The target is a Rap1a immunity protein domain-containing protein from Sphingomonadaceae, and the sequence here may be just one domain of it. Its binding site takes in a hydrophobic helical patch, a short strand, and a stretch where a loop runs beside helices.

The target sequence is: MATVMPRPSFMFVPATLIAACLAAAPADAAMTVSTFLSRAQPLRDQGMMAVLDPDFQVLKAEADNAKHQLRAEDAQRRAAGKPPIACVPEGEKIGITDMLDGLAALPARDKRLPLKDGYARVLAKRFPCR

We start from this 94-residue minibinder: MSLEERIRRLQNDPDFEELSRKEPEDRTEEPVEAFIRILRKYPDEIRELERLQREGGLPPDSPVLREAAELLERIGRYLFDDDFGGLASEREQQ

A model of the two together, with the target as the first chain:
Amino acid sequence: MATVMPRPSFMFVPATLIAACLAAAPADAAMTVSTFLSRAQPLRDQGMMAVLDPDFQVLKAEADNAKHQLRAEDAQRRAAGKPPIACVPEGEKIGITDMLDGLAALPARDKRLPLKDGYARVLAKRFPCR
Amino acid sequence: MSLEERIRRLQNDPDFEELSRKEPEDRTEEPVEAFIRILRKYPDEIRELERLQREGGLPPDSPVLREAAELLERIGRYLFDDDFGGLASEREQQ
């Protein structure tokens, strides 16, 4: 199966990506909601032992990156005078189970979104402004 | 050996002491690192504690088991909860 898109660009190393699958998400492209959900399901089944699974660190990094991207986008929207993404109370935490359930409940069209945008949809629904 | 005795051994492990530190300035590493070592050393004990918590079977009169279960719950919240507070306009966000 040909791999889809390395970060350097498809022109540099088209042949070297044959071995890489969706597990090595395209360079610089964020993991989609659907891929995140699919890869998270086996970890949910493991409970706390999931921390030992190699995919745990990958998915944690994707989630951390999505949160980082979301905070950066929120900051840029404030600077531009645009509406905030969501209005989350100070100190509010969302457990991974609640986030995964929120992402799973998104409409099918939204599951193609980058993980950051899925997070934004879940947060906007749970913590609407005004 | 009883689960309580096995958990007591886990609680005496230096990795468990590291994991039990609540304040970030008291820690010498990310909590996930100590937790990984605990899981590798005591996998059956952690599974049984998690099962008992899930099923409501923790003996009410065992401080050892209750303390260990409370730590696991705290660590689970620490490792798996995402802090989105301050994302929005409740306070300064920039």

The binder's helices cover target Met48, Met49, Val51 and Leu52. Its short strand pairs with the target's strand at Ile94, and the loop that follows reaches toward target Arg71, Asp74 and Val88. Every structure and every effect on binding here comes from computation, with no experiment behind it. Each step is compared with the best design so far, which we call the reference, and the changes are always in the binder.

Binder Asp81, in the strand, rests against target Lys93 and Gly95. May I ask whether Asp81→Tyr loosens the predicted hold on the target? No, the modelled hold becomes firmer, and this variant becomes the reference. The tyrosine keeps both neighbours and adds target Ile94. A broad ring probably covers the face of the target's strand better than a short carboxylate does.

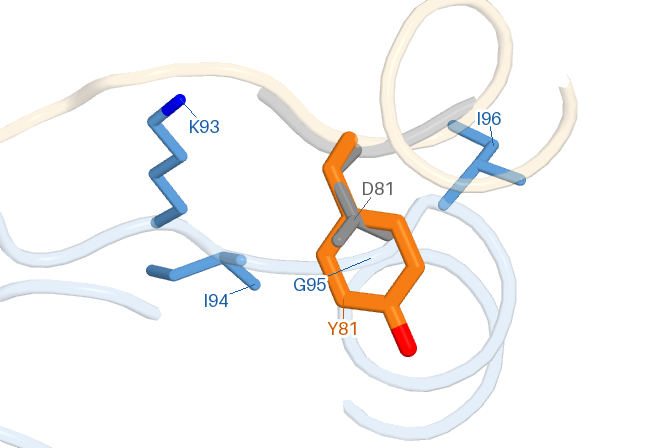
Asp81→Tyr beside target Lys93, Ile94, Gly95 and Ile96, with the old side chain in gray, the new one in orange and the target's residues in blue. In every panel, a dashed line is a polar contact in that particular model; the text counts only contacts that most of the models share.

Binder Ala88, in the loop, only grazes target Asp74, Arg78, Ala86 and Cys87. After Ala88→Gly, does the binder bind more or less avidly? More avidly, the prediction says, so the glycine joins the reference. Its backbone makes a hydrogen bond to target Asp74, and elsewhere binder Ile46 meets target Met49. Losing the methyl group may let the loop bend into a shape that offers its backbone to the carboxylate.

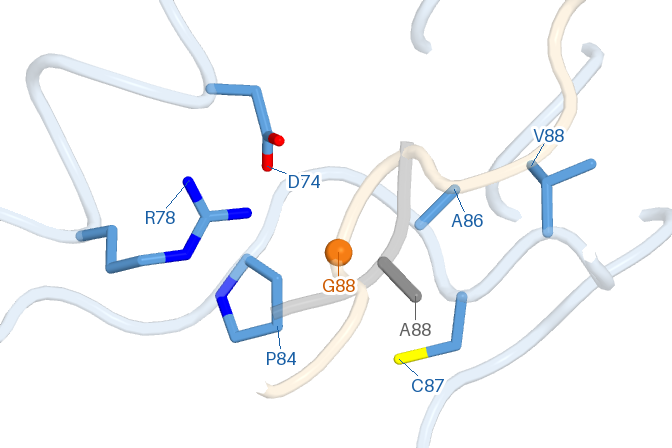
Ala88→Gly near target Asp74, Arg78, Ala86 and Val88.

In the binder's helices, Val32 brushes target Val51, Leu39 lies on target Met49, Val51 and Leu52, and Leu79 skims target Val51, Phe56 and Lys60. Suppose we make Val32→Thr, Leu39→Val and Leu79→Tyr together. Would this be a poorer binder? Yes, it is predicted to be poorer, and the reference stays. Thr32 reaches target Phe56, Val39 keeps the leucine's partners, and Tyr79 finds no lasting contact. Binder Asp82 also loses a salt bridge to target Lys67. That loss or the shorter side chain at 39 could matter, but we cannot separate the three changes.

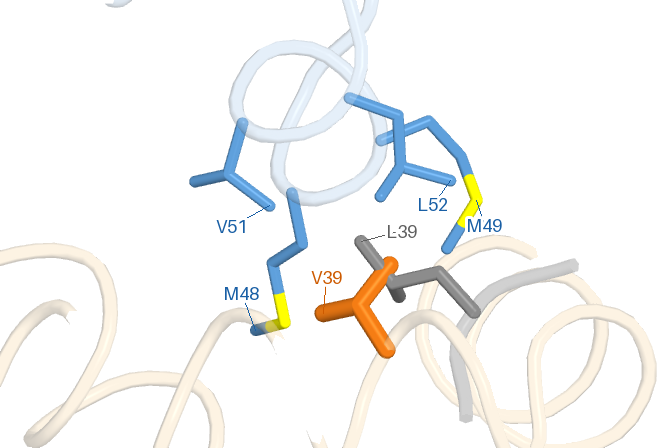
Leu39→Val against target Met48, Met49, Val51 and Leu52.

Binder Phe84 sits among target Lys67, Ile94, Met99, Tyr119 and Leu123, with its backbone hydrogen-bonded to that of target Glu92. Is the Phe84→Pro variant a weaker or stronger partner? Much weaker, by prediction, and we set it aside. Proline touches target Val88, Lys93, Ile94 and Leu123, but lets go of Lys67, Met99, Tyr119 and the bond to Glu92. Its small ring probably cannot fill this pocket, and it has no backbone NH to donate.

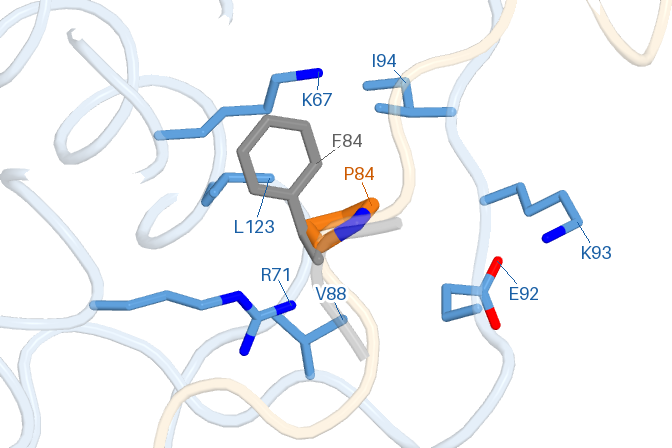
Phe84→Pro among target Lys67, Val88, Glu92, Lys93, Ile94 and Leu123.

Binder Glu25 has no stable contact with the target, Gly76 hardly reaches target Met48, and Leu87 lies against target Arg71, Asp74 and Val88. Do Glu25→Asp, Gly76→Phe and Leu87→Phe together reduce the predicted hold? No, it is computed to be firmer, and all three enter the reference. Asp25 still finds no steady partner. Phe76 spans target Met48, Val51 and Ile96, while Phe87 keeps the leucine's neighbours and adds target Leu70, Ala86 and Leu123. Both rings plausibly bury more hydrophobic surface, though no single change can claim the gain.

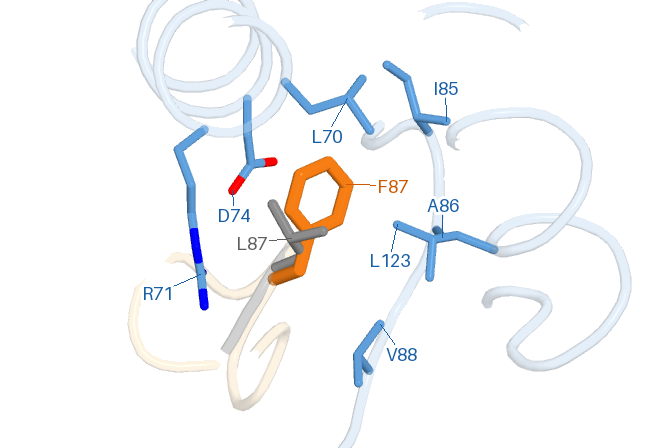
Leu87→Phe among target Leu70, Arg71, Asp74, Ala86, Val88 and Leu123.

Binder Glu50 lies against target Gly47 and Met48 and hydrogen-bonds to the backbone of Met48. After Glu50→Tyr, is binding more or less avid? Far less avid in the model, so the glutamate stays. Tyrosine still touches target Met48, but the hydrogen bond and the Gly47 contact disappear. Binder Leu39 also comes away from target Met48 and Val51, and binder Pro43 from target Met49. The glutamate seems to act as a polar anchor that positions the binder's helices on the hydrophobic patch.

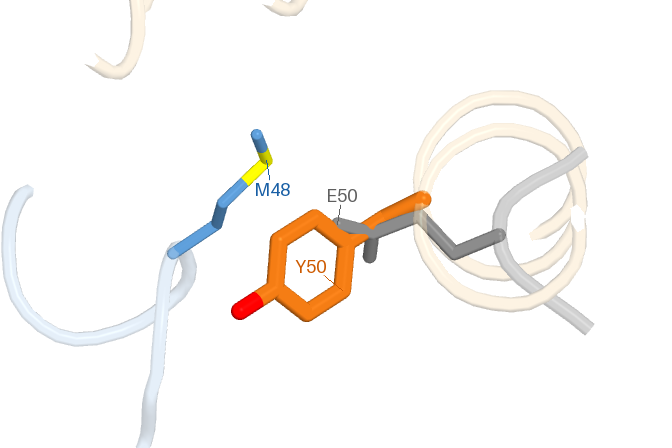
Glu50→Tyr at target Met48, with the old binder laid onto the new pose.

In the present reference, binder Phe84 touches target Lys67, Leu70, Val88, Tyr119 and Leu123. Suppose Phe84→Tyr were present. Would the binder be poorer for it? Yes, poorer as modelled, and we keep phenylalanine. The tyrosine trades target Leu70 and Val88 for Ile94 and Met99, and its backbone bonds to target Glu92. Nearby, binder Phe87 loses target Ala86, and binder Asp82 comes close to the like charge of target Asp64. The hydroxyl may be awkward in a largely nonpolar pocket, shifting the loop around it.

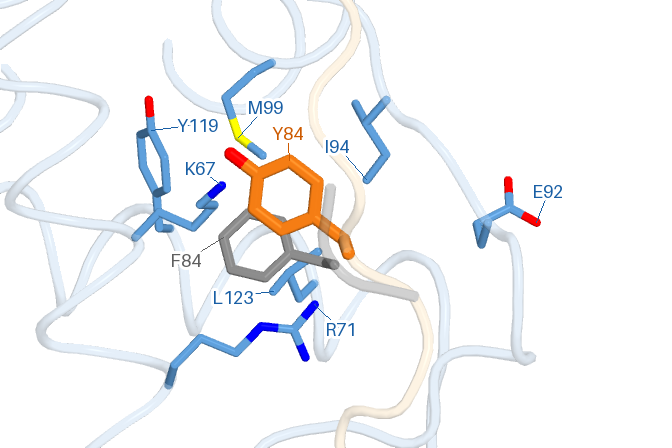
Phe84→Tyr among target Lys67, Glu92, Ile94, Met99, Tyr119 and Leu123.

Binder Gly88 makes its backbone hydrogen bond to target Asp74. Does Gly88→Pro give a weaker or stronger partner? A far weaker one, the calculation suggests, and the glycine remains. The bond is gone, and proline only brushes target Arg78 and Val88. Farther off, binder Phe80 loses its backbone bond to target Ile96. Proline is rigid and lacks an NH, which fits our inference from alanine that this position needs a flexible backbone able to reach the aspartate.

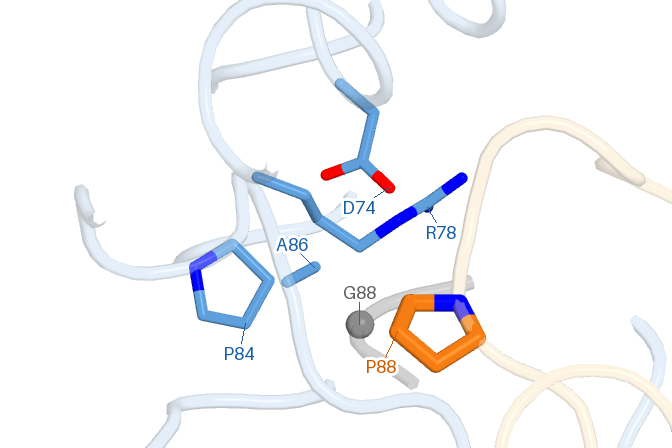
Gly88→Pro near target Asp74, Arg78, Pro84 and Ala86, with the old binder laid onto the new pose.

Binder Gly86 forms backbone hydrogen bonds with the backbones of target Val88 and Pro89. Does Gly86→Lys reduce the binder's grip? Yes, the predicted grip is reduced, and the reference is unchanged. Lysine loses both bonds and makes only glancing contact with target Asp74 and Arg78, while binder Gly85 loses its bond to target Arg71. The loop may need a backbone conformation here that glycine adopts more easily than other residues.

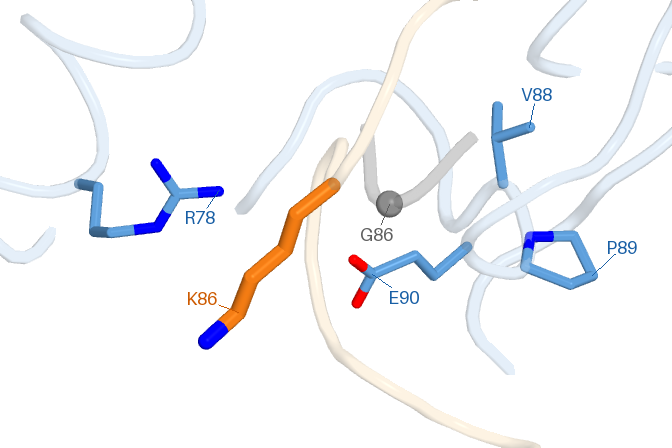
Gly86→Lys near target Arg78, Val88, Pro89 and Glu90.

Binder Phe87 nestles among target Leu70, Arg71, Asp74, Ala86, Val88 and Leu123, with a backbone bond to Val88. After Phe87→Ala, does the binder bind more or less avidly? Less avidly, according to the model, so the ring stays. Alanine merely grazes target Asp74, and the backbone bond goes, as does the one from binder Gly85 to target Arg71. The large side chain apparently both fills a hollow and steadies the loop.

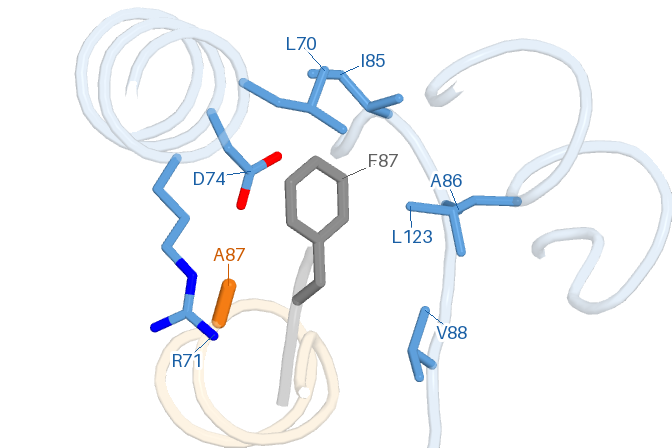
Phe87→Ala among target Leu70, Arg71, Asp74, Ala86, Val88 and Leu123.

Binder Tyr81 now rests on target Lys93. Binder Asp82 has a salt bridge to target Lys67 and a backbone bond to target Ile94, while the binder's own Glu92 has no regular partner. Suppose we introduce Tyr81→Met, Asp82→Met and Glu92→Lys. Would we have a poorer binder? Yes, a poorer one is predicted, and none of these is kept. Met81 covers target Lys93, Ile94 and Gly95, Met82 touches target Ala63 and Lys67, and Lys92 stays unengaged. The salt bridge is lost, along with binder Phe80's contacts with target Ile96. These losses may outweigh the new packing, though we cannot blame any one change.

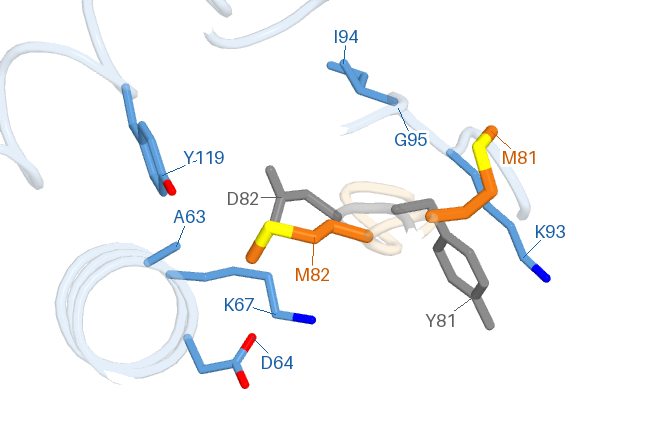
Asp82→Met and Tyr81→Met beside target Ala63, Lys67, Lys93, Ile94 and Gly95.

Binder Phe80 lies on target Val51, Phe56 and Ile96 and pairs its backbone with Ile96. Is the Phe80→Trp variant a weaker or stronger partner? Weaker, as computed, so we keep Phe80. Tryptophan retains target Phe56, Ile96 and the backbone bond, but loses Val51. The larger ring system probably fits less snugly here, so extra hydrophobic bulk need not mean better packing.

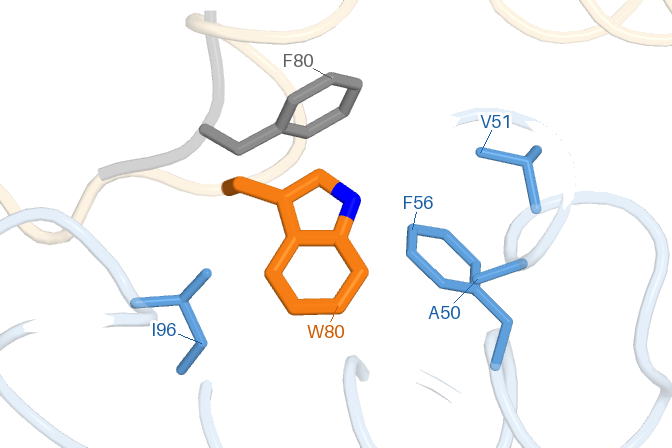
Phe80→Trp beside target Ala50, Val51, Phe56 and Ile96.

Binder Ile46 lightly touches target Met48 and Met49, Phe76 covers target Met48, Val51 and Ile96, and Asp82 pairs with target Lys67 and Ile94. Do Ile46→Lys, Phe76→Tyr and Asp82→Asn together loosen the hold? Yes, the predicted hold is greatly reduced, and the reference stands. The variant cannot be placed on the target with confidence, so there are no contacts to explain the result. We can only guess that added polarity by the hydrophobic patch, or the missing charge opposite the lysine, plays a part.

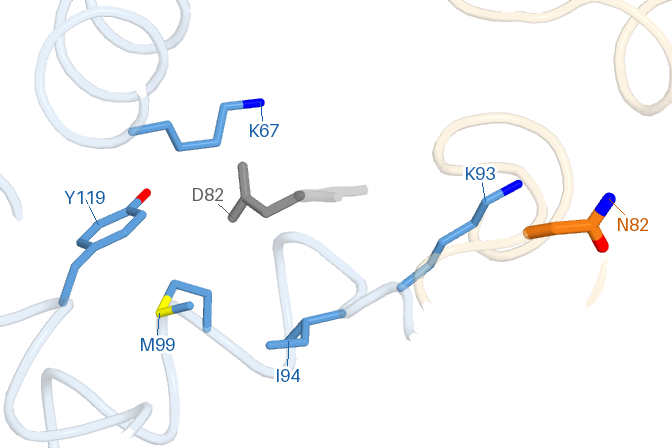
Asp82→Asn near target Lys67, Ile94, Met99 and Tyr119, with the variant laid onto the earlier design's pose.

Binder Glu50 bonds to target Met48, while binder Phe84 and Phe87 share target Leu70, Val88 and Leu123 among their neighbours. After Glu50→Ile, Phe84→His and Phe87→Trp, is binding more or less avid? Far less avid, by prediction, and all three are dropped. Again the model offers no trustworthy arrangement of the complex. Isoleucine cannot make the glutamate's hydrogen bond, histidine is more polar than phenylalanine, and tryptophan is bulkier, but which of these matters is unresolved.

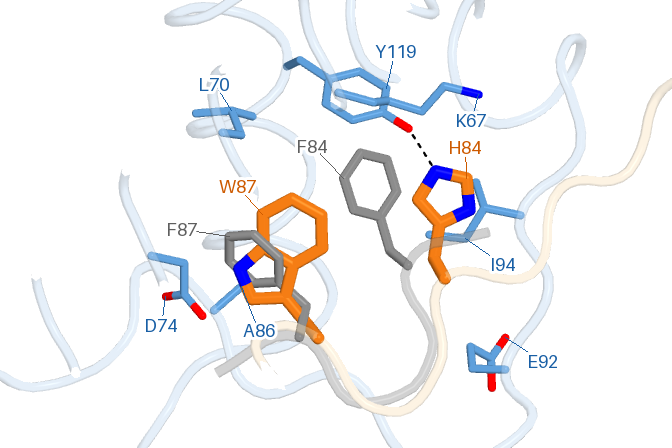
Phe87→Trp and Phe84→His near target Lys67, Leu70, Asp74, Ala86, Ile94 and Tyr119.

Binder Asp82 holds target Lys67, Gly86 bonds to target Val88 and Pro89, and Phe87 fills the hollow by target Leu70 and Leu123. Suppose Asp82→Ser, Gly86→Met and Phe87→His were present. Would the binder be poorer? Yes, much poorer in the model, and we stay with the reference. Ser82 keeps only the backbone bond to target Ile94. Met86 keeps the bond to target Val88 and touches target Asp74, Pro84 and Ala86. His87 leaves the hollow for target Arg77, Arg78 and Pro84, and hydrogen-bonds to target Asp74 and Lys82. The loop seems to have rearranged, and its new contacts apparently do not repay what the three changes cost together.

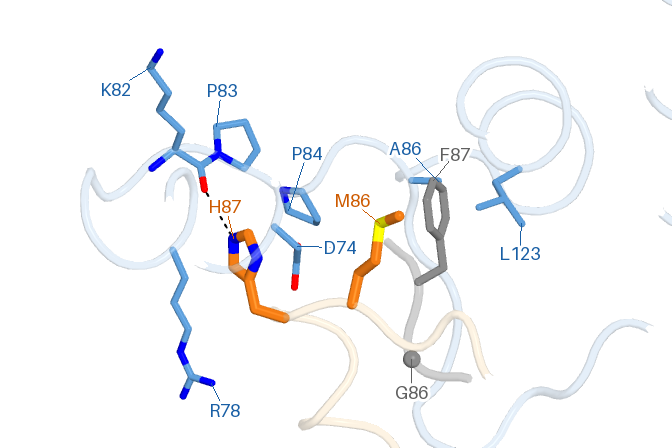
Phe87→His and Gly86→Met near target Asp74, Arg78, Lys82, Pro84 and Ala86, with the old binder laid onto the new pose.

Binder Arg40 leans on target Leu52. Is the Arg40→Lys variant a weaker or stronger partner? Apparently neither, since predicted binding is about the same, and the reference keeps its arginine. Lysine leans on the same leucine. The contact probably uses the hydrocarbon stem that both side chains have.

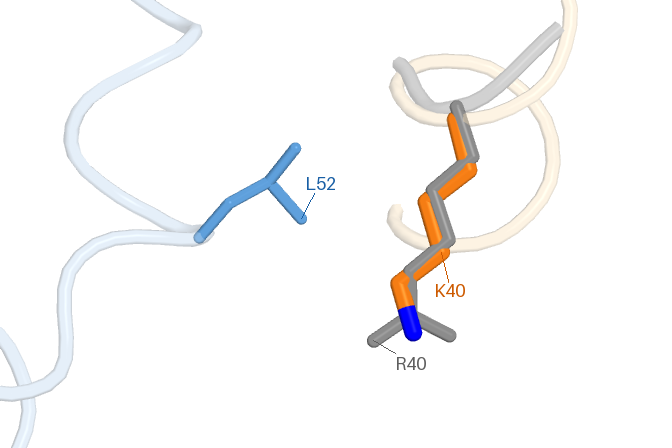
Arg40→Lys beside target Leu52.

Binder Leu72 touches target Met48, Tyr81 touches target Lys93, and Asp82 bridges to target Lys67. Do Leu72→Lys, Tyr81→Phe and Asp82→Met reduce the hold? Yes, the computed hold falls sharply, and none is carried forward. Lys72 still meets target Met48, Phe81 covers target Lys93, Ile94 and Gly95, and Met82 turns toward target Met99 and Tyr119, leaving no salt bridge. Binder Leu39, Arg40 and Pro43 each lose a contact with the hydrophobic patch. A charge beside that patch and the lost bridge are both plausible causes, but neither is tested alone.

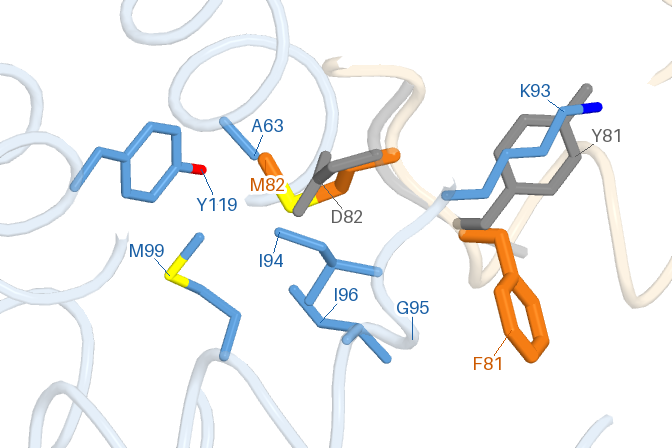
Asp82→Met and Tyr81→Phe near target Lys93, Ile94, Gly95, Met99 and Tyr119.

We return to binder Gly86 and its backbone bonds to target Val88 and Pro89. After Gly86→Ser, does the binder bind more or less avidly? Much less avidly, the model says, so glycine stays. Serine loses both bonds and scarcely reaches target Arg71. Binder Phe84 also loses target Leu70, and binder Phe87 loses target Ala86. Since small serine and long lysine both break these bonds, backbone shape seems to matter more than side-chain size, though the contacts do not explain why serine fares worse.

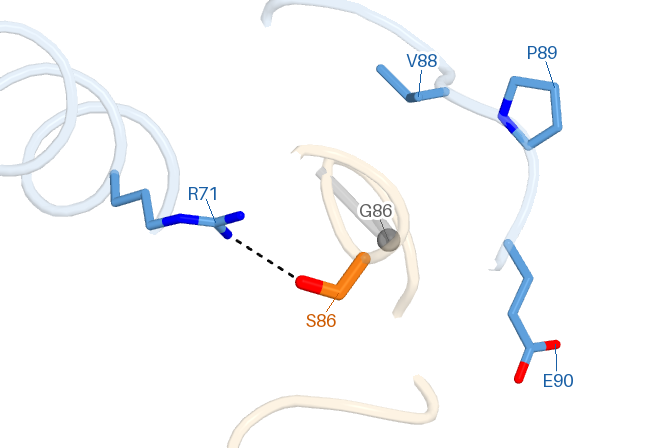
Gly86→Ser near target Arg71, Val88, Pro89 and Glu90.

Binder Phe87 is surrounded by target Leu70, Arg71, Asp74, Ala86, Val88 and Leu123. Suppose Phe87→Tyr were present. Would this become a poorer binder? No, it is predicted to be about as good as before, and the reference is retained. Tyrosine keeps all those contacts and adds a hydrogen bond to the backbone of target Leu70, while binder Asp82 draws near the like charge of target Asp64. The ring probably does most of the work, and the new bond may only repay the cost of taking the hydroxyl out of water.

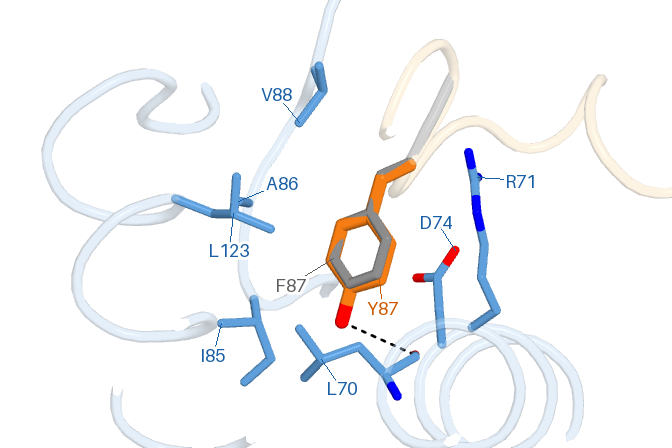
Phe87→Tyr among target Leu70, Arg71, Asp74, Ala86, Val88 and Leu123.

The best design overall therefore carries Glu25→Asp, Gly76→Phe, Asp81→Tyr, Leu87→Phe and Ala88→Gly. It is predicted to bind far better than the starting design, and its interface is modelled with confidence.

Its sequence is: MSLEERIRRLQNDPDFEELSRKEPDDRTEEPVEAFIRILRKYPDEIRELERLQREGGLPPDSPVLREAAELLERIFRYLFYDDFGGFGSEREQQ

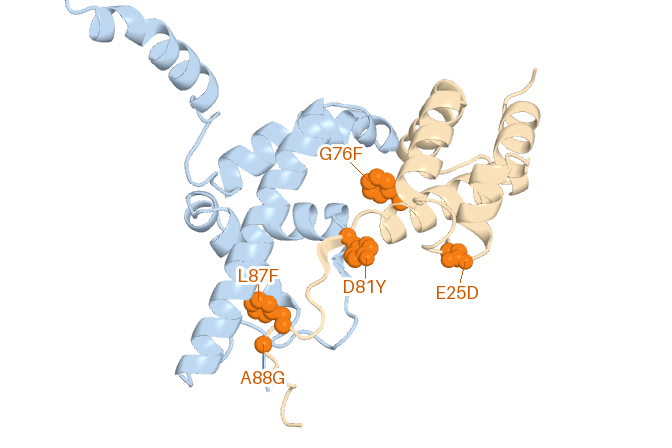
The whole final complex, with the target in pale blue, the binder in pale orange and the side chains that differ from the start as orange spheres.

So what does this target want from a binder? Over target Met48, Met49, Val51 and Leu52, the predictions favor a hydrophobic face, supplied here by binder Phe35, Ile36, Leu39, Leu72 and Phe76, with binder Glu50 hydrogen-bonded to the backbone of target Met48. Arginine and lysine serve about equally at binder position 40.

Along the target's strand, they favor backbone pairing, with phenylalanine over tryptophan at binder position 80 and tyrosine over aspartate at 81. The best design also has salt bridges from binder Arg77 to target Asp98 and from binder Asp82 to target Lys67. Every variant that replaces Asp82 is predicted to bind less well, though it is never changed alone.

In the binder's loop, the predictions favor phenylalanine at 84, phenylalanine or tyrosine at 87, and glycines at 86 and 88, whose backbones bond directly to the target. They count against proline at 84 or 88, a hydroxyl on the ring at 84, a side chain at 86, trimming 87 to alanine, and giving up the hydrogen bond at 50.